Engineer: The binder covers a surface of the Serratia phage tail protein that runs from a group of short strands to the face of a long helix and a loop near the C-terminus.

The target sequence is MSYGYSATTNTFYVIEEKDDFQANGTWPDDVTPITDEEWNTYRVQGQRGKVRGADAQGRPCWIDAPQLTPLQQVEIASWEKAARLEMAGKAIAPLQDADDLGVATAEEKALLLAWKRYRVLINRVDTESASDIDWPTIPDA

The starting minibinder, of 63 residues, is MKKRRYEFTLRYQGKLYTIEVEPDKAVYDDDVQAIGFPTKDEDTITVRAFIDGEKFEVKAKRV

Predicted structure:
Amino acid sequence: MSYGYSATTNTFYVIEEKDDFQANGTWPDDVTPITDEEWNTYRVQGQRGKVRGADAQGRPCWIDAPQLTPLQQVEIASWEKAARLEMAGKAIAPLQDADDLGVATAEEKALLLAWKRYRVLINRVDTESASDIDWPTIPDA
Amino acid sequence: MKKRRYEFTLRYQGKLYTIEVEPDKAVYDDDVQAIGFPTKDEDTITVRAFIDGEKFEVKAKRV
Repeated sequence: MSYGYSATTNTFYVIEEKDDFQANGTWPDDVTPITDEEWNTYRVQGQRGKVRGADAQGRPCWIDAPQLTPLQQVEIASWEKAARLEMAGKAIAPLQDADDLGVATAEEKALLLAWKRYRVLINRVDTESASDIDWPTIPDA
Repeated sequence: MKKRRYEFTLRYQGKLYTIEVEPDKAVYDDDVQAIGFPTKDEDTITVRAFIDGEKFEVKAKRV
């Protein structure tokens, strides 16, 4: 499998898939093959303070990360709150059913209580004050 | 101290994303928001990801 990089989209591509996406108009003209070393280095998030960008030759490199705006911070916090609430609901539903039917084990009852406490704390998070949110810890299953 | 790390790769609209996640921690990049939830299997976690308005649920494998 061969990998390519587009400086225009700052994103990677599988070269063997070019024909499939070129017909749809979603294959950038500047996709350039990269080495396996470049792929393995730049395909993941960078270390603290660095993100992937393109150099003058159109190759992937590390650049300084831009700061998030206050609005972006609120949007990220709001997404995280919603994702945590959704997971809590999925965890609670079968435990609640078992408890309602009188067949929950002691361990299931304890886990149900832990997830409900977690969901209460998540609902109380104020995402508009997004700079220092202390997210509750996910209960261990 | 070495933390357990997990990784998944996702293809969306021709783009190829590789996201590293930690349990109980959110990750945000330009196009991707993701959060990992532990499972009983220490070698995998469940990841909820959000890319360009689309939701994904995937399994990430320990690296």

How is each step judged?

Analyst: All structures and effects on binding here come from computation, and none is measured. Each variant is compared with the reference, meaning the best design so far.

Engineer: After Ile35Leu/Phe37Asn, does predicted binding go down?

Analyst: Yes, sharply. In the reference, both sit on the binder's fourth strand, Ile35 against the target's Trp79 and Arg84, and Phe37 against its Met87 and Ile138. The variant cannot be placed reliably, so its contacts are unknown. A small polar asparagine probably suits this greasy patch poorly, but the two substitutions are not separated.

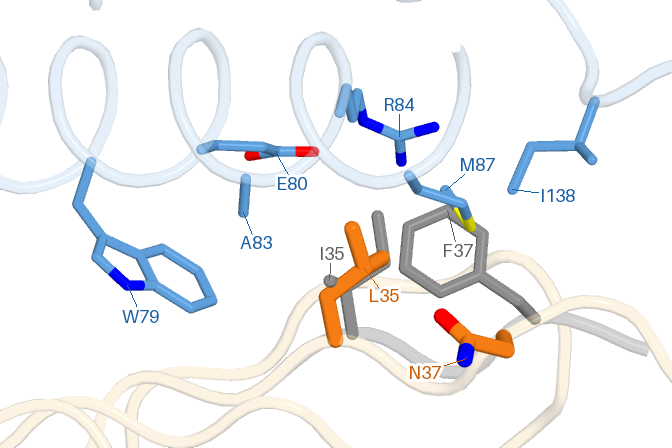
Ile35Leu/Phe37Asn, with old side chains in gray, new ones in orange, and target Trp79, Glu80, Ala83, Arg84, Met87 and Ile138 in blue. The close-ups each come from a single predicted structure, whose polar contacts are dashed; the text goes by what most predictions agree on, which may be fewer bonds.

Engineer: What does Glu20Thr/Arg48Tyr do?

Analyst: It strengthens predicted binding and becomes the reference. On the fifth strand, Arg48 forms a salt bridge with target Glu86 but lies near the positive Lys90. Tyr48 gives up the bridge, keeps touching target Glu86 and Met87, reaches Ala83 and hydrogen-bonds to Lys90. On the second strand, Thr20 loses the glutamate's contacts with target Val44 and Gln45. Elsewhere, binder Tyr17 meets target Thr11, and binder Asp30 pairs with target Arg52. Relief of charge repulsion may contribute, though neither substitution is tested alone.

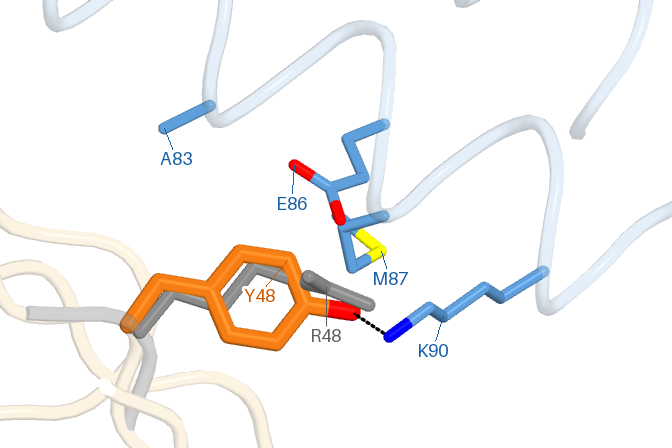
Arg48Tyr beside target Ala83, Glu86, Met87 and Lys90.

Engineer: Is Phe37Ile better, worse or the same as the reference?

Analyst: Far worse, by prediction. Phe37 rests against target Arg84, Met87 and Ile138, whereas the isoleucine variant has no trustworthy bound arrangement. A shorter, branched side chain may be unable to fill the ring's space.

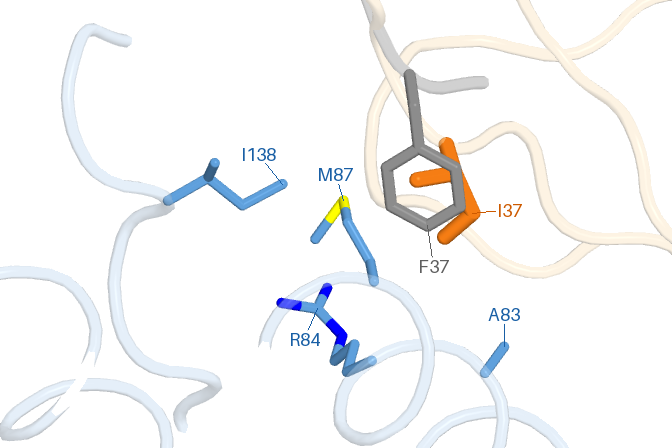
Phe37Ile with target Ala83, Arg84, Met87 and Ile138.

Engineer: Tell me what Arg11Tyr does to modelled affinity.

Analyst: It lowers it. Arg11, on the first strand, makes a salt bridge with target Glu17. Tyrosine hydrogen-bonds to that glutamate and also touches target Val14 and Phe21, while binder Tyr17 leaves target Thr11. The charge pair seems to be worth more than the added surface.

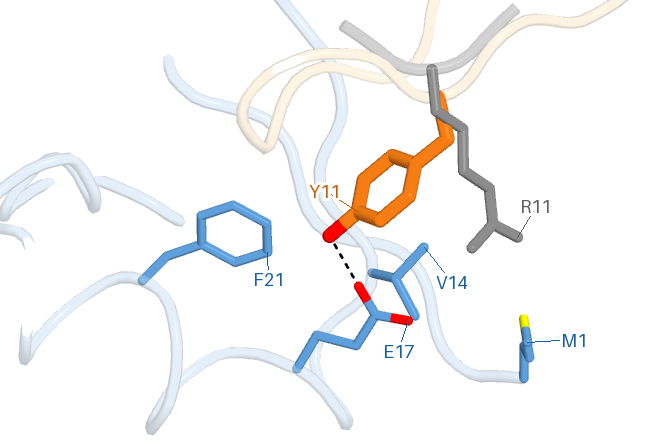
Arg11Tyr near target Val14, Glu17 and Phe21.

Engineer: Would Gln13Ile/Asp29Pro be a step backward?

Analyst: Yes, predicted binding worsens greatly. Loop residue 13 touches target Thr26 either way, but Pro29, on the third strand, loses the aspartate's contact with target Gln45. Binder Tyr28 gains contact with target Trp79 and a hydrogen bond to Glu80. Proline restricts the backbone and may distort the strand, although Ile13 could share the blame.

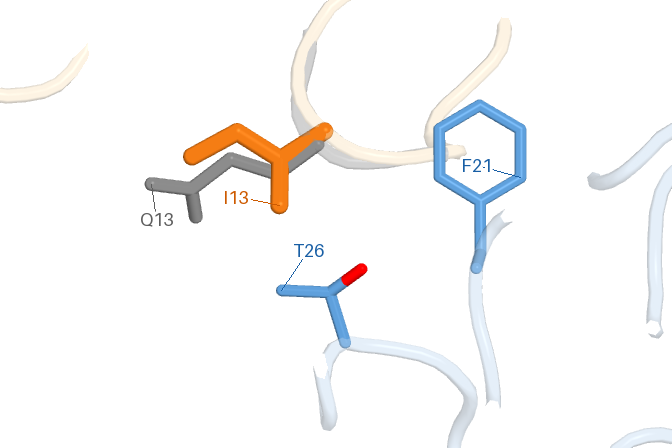
Gln13Ile with target Phe21 and Thr26.

Engineer: Is the binder expected to bind better with Asp29Gln?

Analyst: Yes, better, and Gln29 is carried forward. Both side chains lie against target Gln45, so the contacts do not explain the gain. A neutral amide may be easier than a carboxylate to shield from water here.

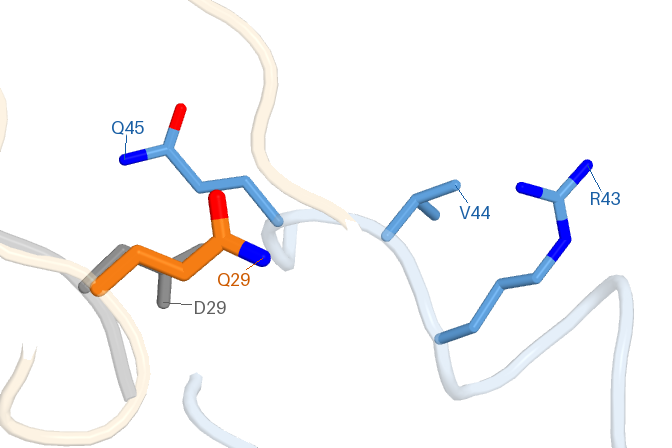
Asp29Gln beside target Arg43, Val44 and Gln45.

Engineer: After Ile51Val, does computed binding fall?

Analyst: No, it stays about level, and the reference keeps Ile51. Neither side chain at this fifth-strand position has a lasting contact with the target, which may be why trimming it matters little. Binder Asp24 loses a backbone hydrogen bond to target Arg84 without evident cost.

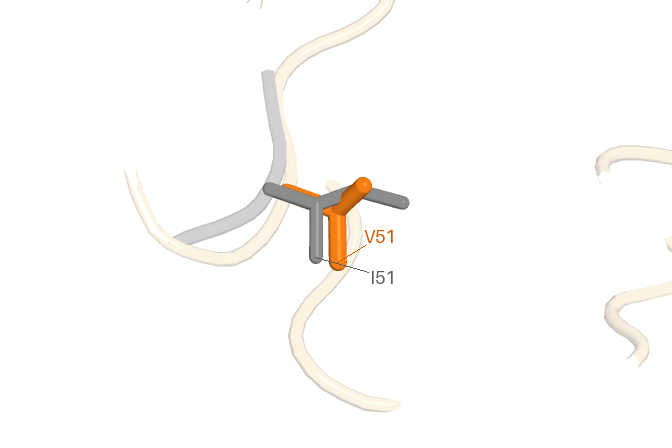
Ile51Val, with no target residue close enough to be drawn.

Engineer: What does Asp24Lys do?

Analyst: It weakens predicted binding. From a binder loop, Asp24 holds target Arg84 through a salt bridge and a backbone hydrogen bond, and it touches Ile138 and bonds to that residue's backbone. Lysine keeps the Ile138 interactions but trades Arg84 for a salt bridge with target Asp140, and binder Pro38 comes away from Ile138. The new pairing apparently does not repay those losses.

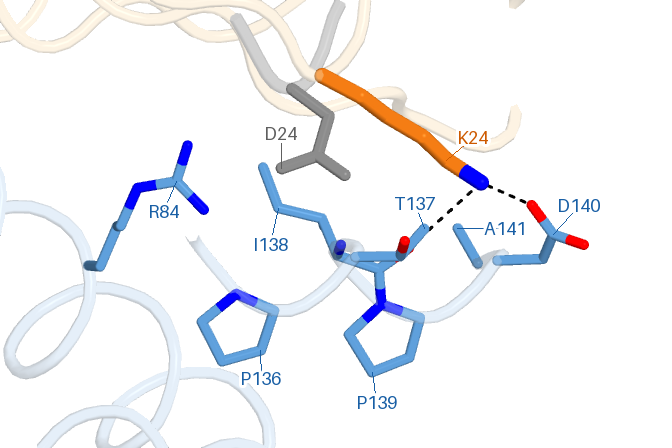
Asp24Lys with target Arg84 and the stretch from Pro136 to Ala141.

Engineer: How does Lys3Arg/Phe37Ile compare with the reference?

Analyst: It is predicted to be much worse. Loop residue 3 has no stable target contact in either form. Ile37 retains target Met87 but loses Arg84 and Ile138. Other contacts shift too: binder Gln13 leaves target Thr26, for instance, and binder Lys55 pairs with target Glu86. Since Phe37Ile alone is so costly in the earlier step, it is the likely cause.

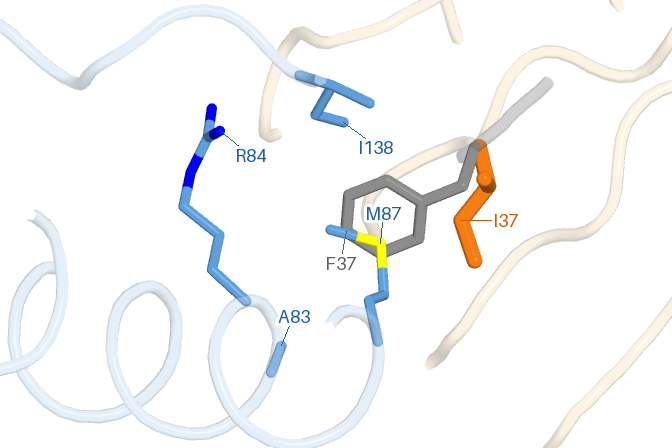
Phe37Ile among target Ala83, Arg84, Met87 and Ile138.

Engineer: Tell me the effect of Gln33Glu/Ile35Trp on expected affinity.

Analyst: It lowers it steeply. On the fourth strand, Glu33 keeps the glutamine's contacts with target Ile76 and Trp79. Trp35 touches target Trp79 and Arg84, as isoleucine does, and spreads onto Ala83, Met87 and Ile138. Meanwhile, binder Phe37 exchanges target Arg84 for Trp115, and binder Asp24 loses its backbone bond to Arg84. The bulky indole may crowd its neighbours, though the new charge at 33 could also matter.

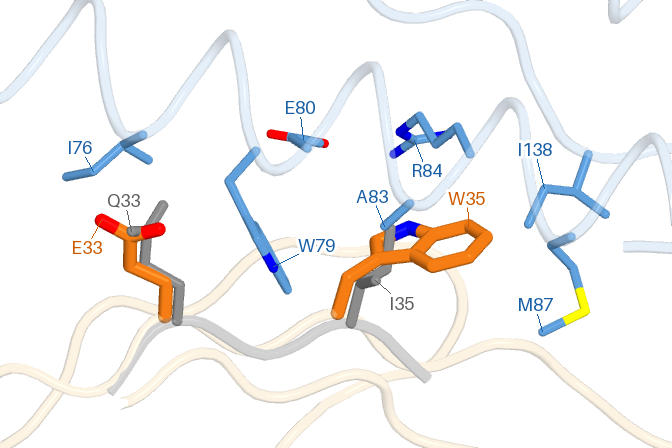
Gln33Glu/Ile35Trp with target Ile76, Trp79, Ala83, Arg84, Met87 and Ile138.

Engineer: Would Gln33His set the binder back?

Analyst: No, the prediction is more like standing still, so Gln33 stays. Histidine meets the same target residues, Ile76 and Trp79, suggesting that another largely neutral, polar side chain can serve. Binder Lys55 gains a salt bridge with target Glu86, while binder Tyr48 slips off target Ala83.

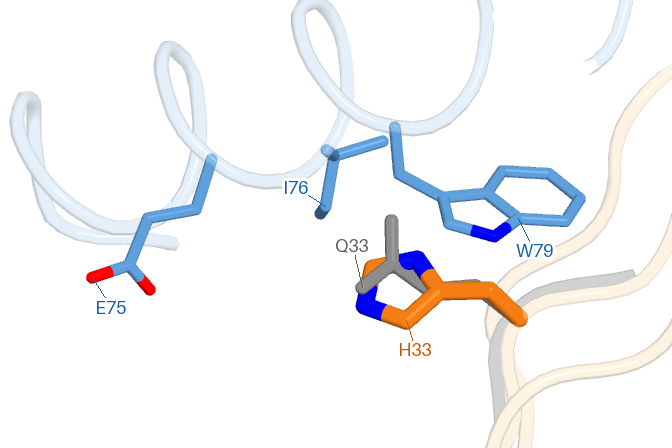
Gln33His beside target Glu75, Ile76 and Trp79.

Engineer: Does modelled binding improve with Tyr17Leu?

Analyst: No, it is about the same, and Tyr17 remains. Either side chain on the second strand leans on target Thr11, so that contact seems to need neither the ring nor its hydroxyl.

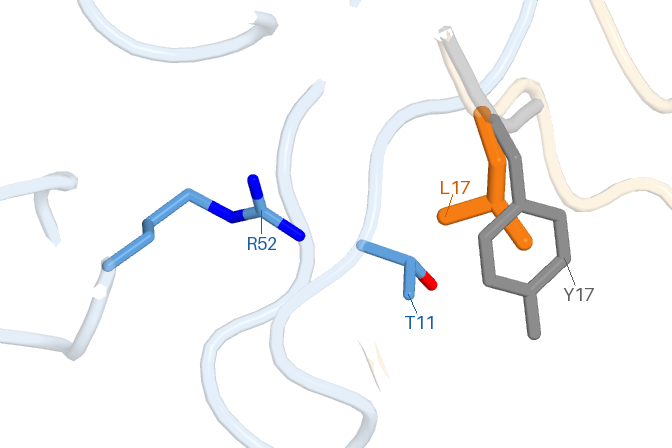
Tyr17Leu with target Thr11 and Arg52.

Engineer: After Phe50Lys, does predicted binding drop?

Analyst: No, it goes up instead, and this variant becomes the reference. Both fifth-strand side chains lie against target Trp79, so the contacts leave the gain unexplained. Lysine might lay its carbon chain along the indole while its charge interacts with the ring or with water.

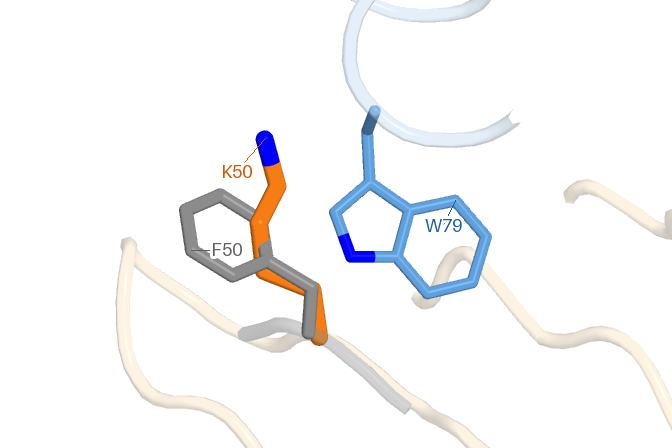
Phe50Lys next to target Trp79.

Engineer: What does Thr18Glu/Gln29Glu do?

Analyst: It weakens computed binding. Thr18, on the second strand, only grazes target Trp39 and Arg43, whereas Glu18 forms a salt bridge with Arg43. Glu29 still touches target Gln45. A penalty for negative charge at 29 would agree with the Asp29Gln result, but this pair does not isolate it.

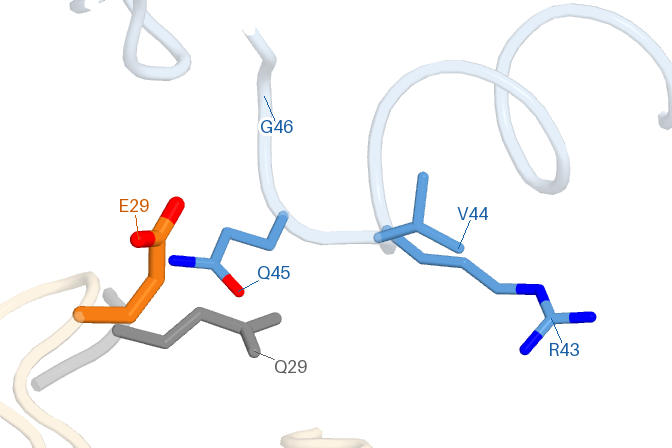
Gln29Glu near target Arg43, Val44, Gln45 and Gly46.

Engineer: Is Phe37Tyr better than the reference, worse or the same?

Analyst: Worse, as modelled. Tyrosine keeps target Met87 but loses the phenylalanine's contacts with Arg84 and Ile138, and the backbone bond between binder Asp24 and target Arg84 goes too. The added hydroxyl may keep the ring from settling into this largely nonpolar site.

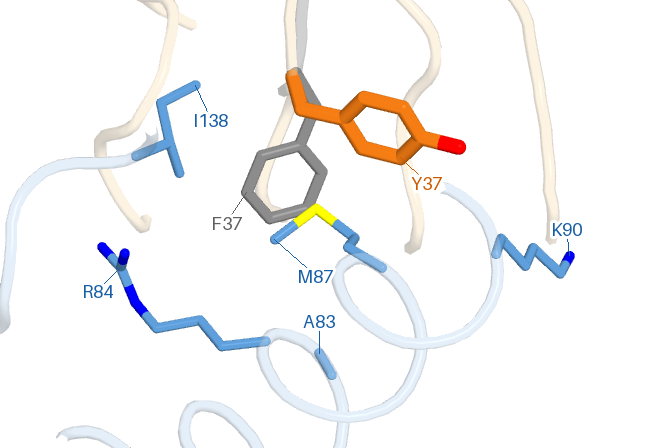
Phe37Tyr with target Ala83, Arg84, Met87, Lys90 and Ile138.

Engineer: Tell me how Leu16Ile/Phe37Met affects predicted affinity.

Analyst: It lowers it. On the second strand, Ile16 preserves the backbone hydrogen bond with target Phe12 and the contacts with Phe12 and Trp39, but touches Tyr13 in place of Tyr3. Met37 keeps target Met87 and reaches Trp115, losing Arg84 and Ile138, and binder Tyr48 loses target Ala83 and Glu86. The pattern at 37 resembles that of isoleucine and tyrosine, though either substitution could be responsible.

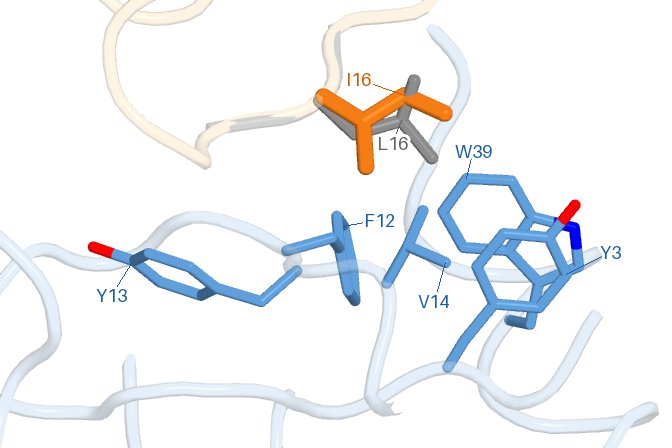
Leu16Ile among target Tyr3, Phe12, Tyr13, Val14 and Trp39.

Engineer: Would Asp24Ile be a move backward?

Analyst: Yes, predicted binding becomes far weaker. Isoleucine still touches target Ile138 and keeps the backbone bond to Arg84, but it cannot make the salt bridge to Arg84 or the hydrogen bond to the Ile138 backbone. Binder Pro38 also loses Ile138. This suggests that the carboxylate itself matters.

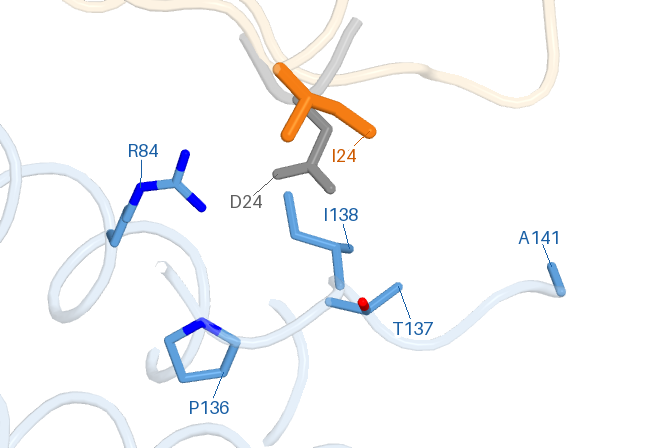
Asp24Ile with target Arg84, Pro136, Thr137, Ile138 and Ala141.

Engineer: Is binding expected to be better with Asp24Tyr/Ala34Asn?

Analyst: No, much worse. Tyr24 loses the same polar interactions as isoleucine, and binder Pro38 again parts from target Ile138. Residue 34, on the fourth strand, only brushes target Trp79 before and after. Losing the aspartate is the likelier cause, although Asn34 is not tested alone.

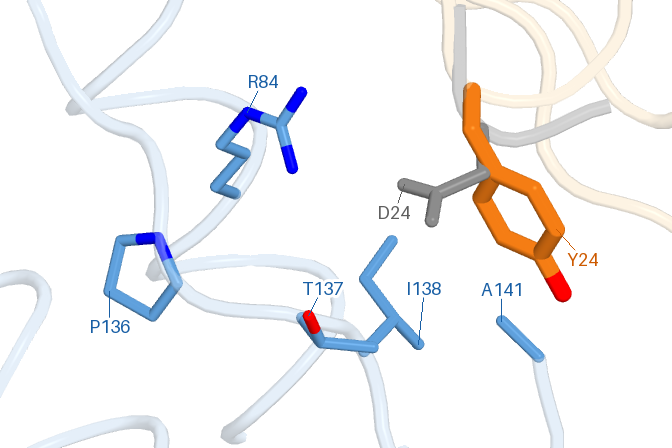
Asp24Tyr beside target Arg84, Pro136, Thr137, Ile138 and Ala141.

Engineer: Which design ranks highest overall?

Analyst: The one carrying Glu20Thr/Asp29Gln/Arg48Tyr/Phe50Lys. It is predicted to bind far better than the start, and its interface is modelled with confidence.

Its sequence is MKKRRYEFTLRYQGKLYTITVEPDKAVYQDDVQAIGFPTKDEDTITVYAKIDGEKFEVKAKRV

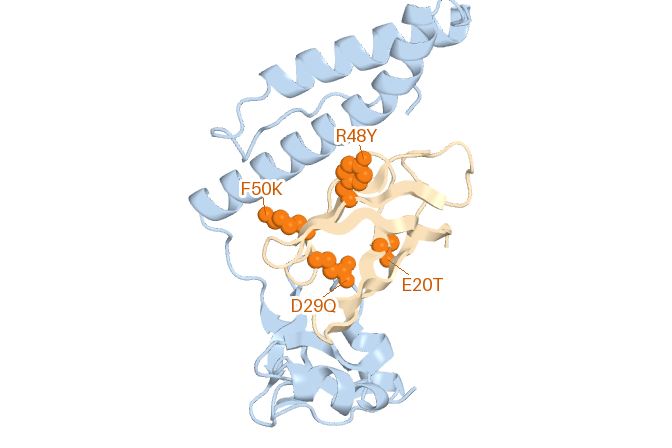
The whole final complex, with the target in pale blue, the binder in pale orange and the side chains that differ from the start as orange spheres.

Engineer: What does this target want from a binder?

Analyst: Around target Arg84, Met87 and Ile138, the predictions favor phenylalanine at binder position 37 and aspartate at 24, with isoleucine nearby at 35, though 35 is only varied in pairs. Every variant that replaces one of these ranks lower. They also favor binder Arg11 opposite target Glu17, and the best design keeps Leu16 bonded backbone to backbone with target Phe12.

Neutral glutamine is preferred at 29, beside target Gln45, and lysine over phenylalanine at 50, beside target Trp79. Tyrosine at 48, facing target Lys90, is favored together with Thr20. Binder positions 17, 33 and 51 tolerate leucine, histidine and valine respectively.

The predictions argue against reshaping the ring at 37 or removing the carboxylate at 24 and, less certainly, against great bulk at 35 and proline or an acid at 29. They also caution against trusting an extra contact or salt bridge, since several variants gain one and still rank lower.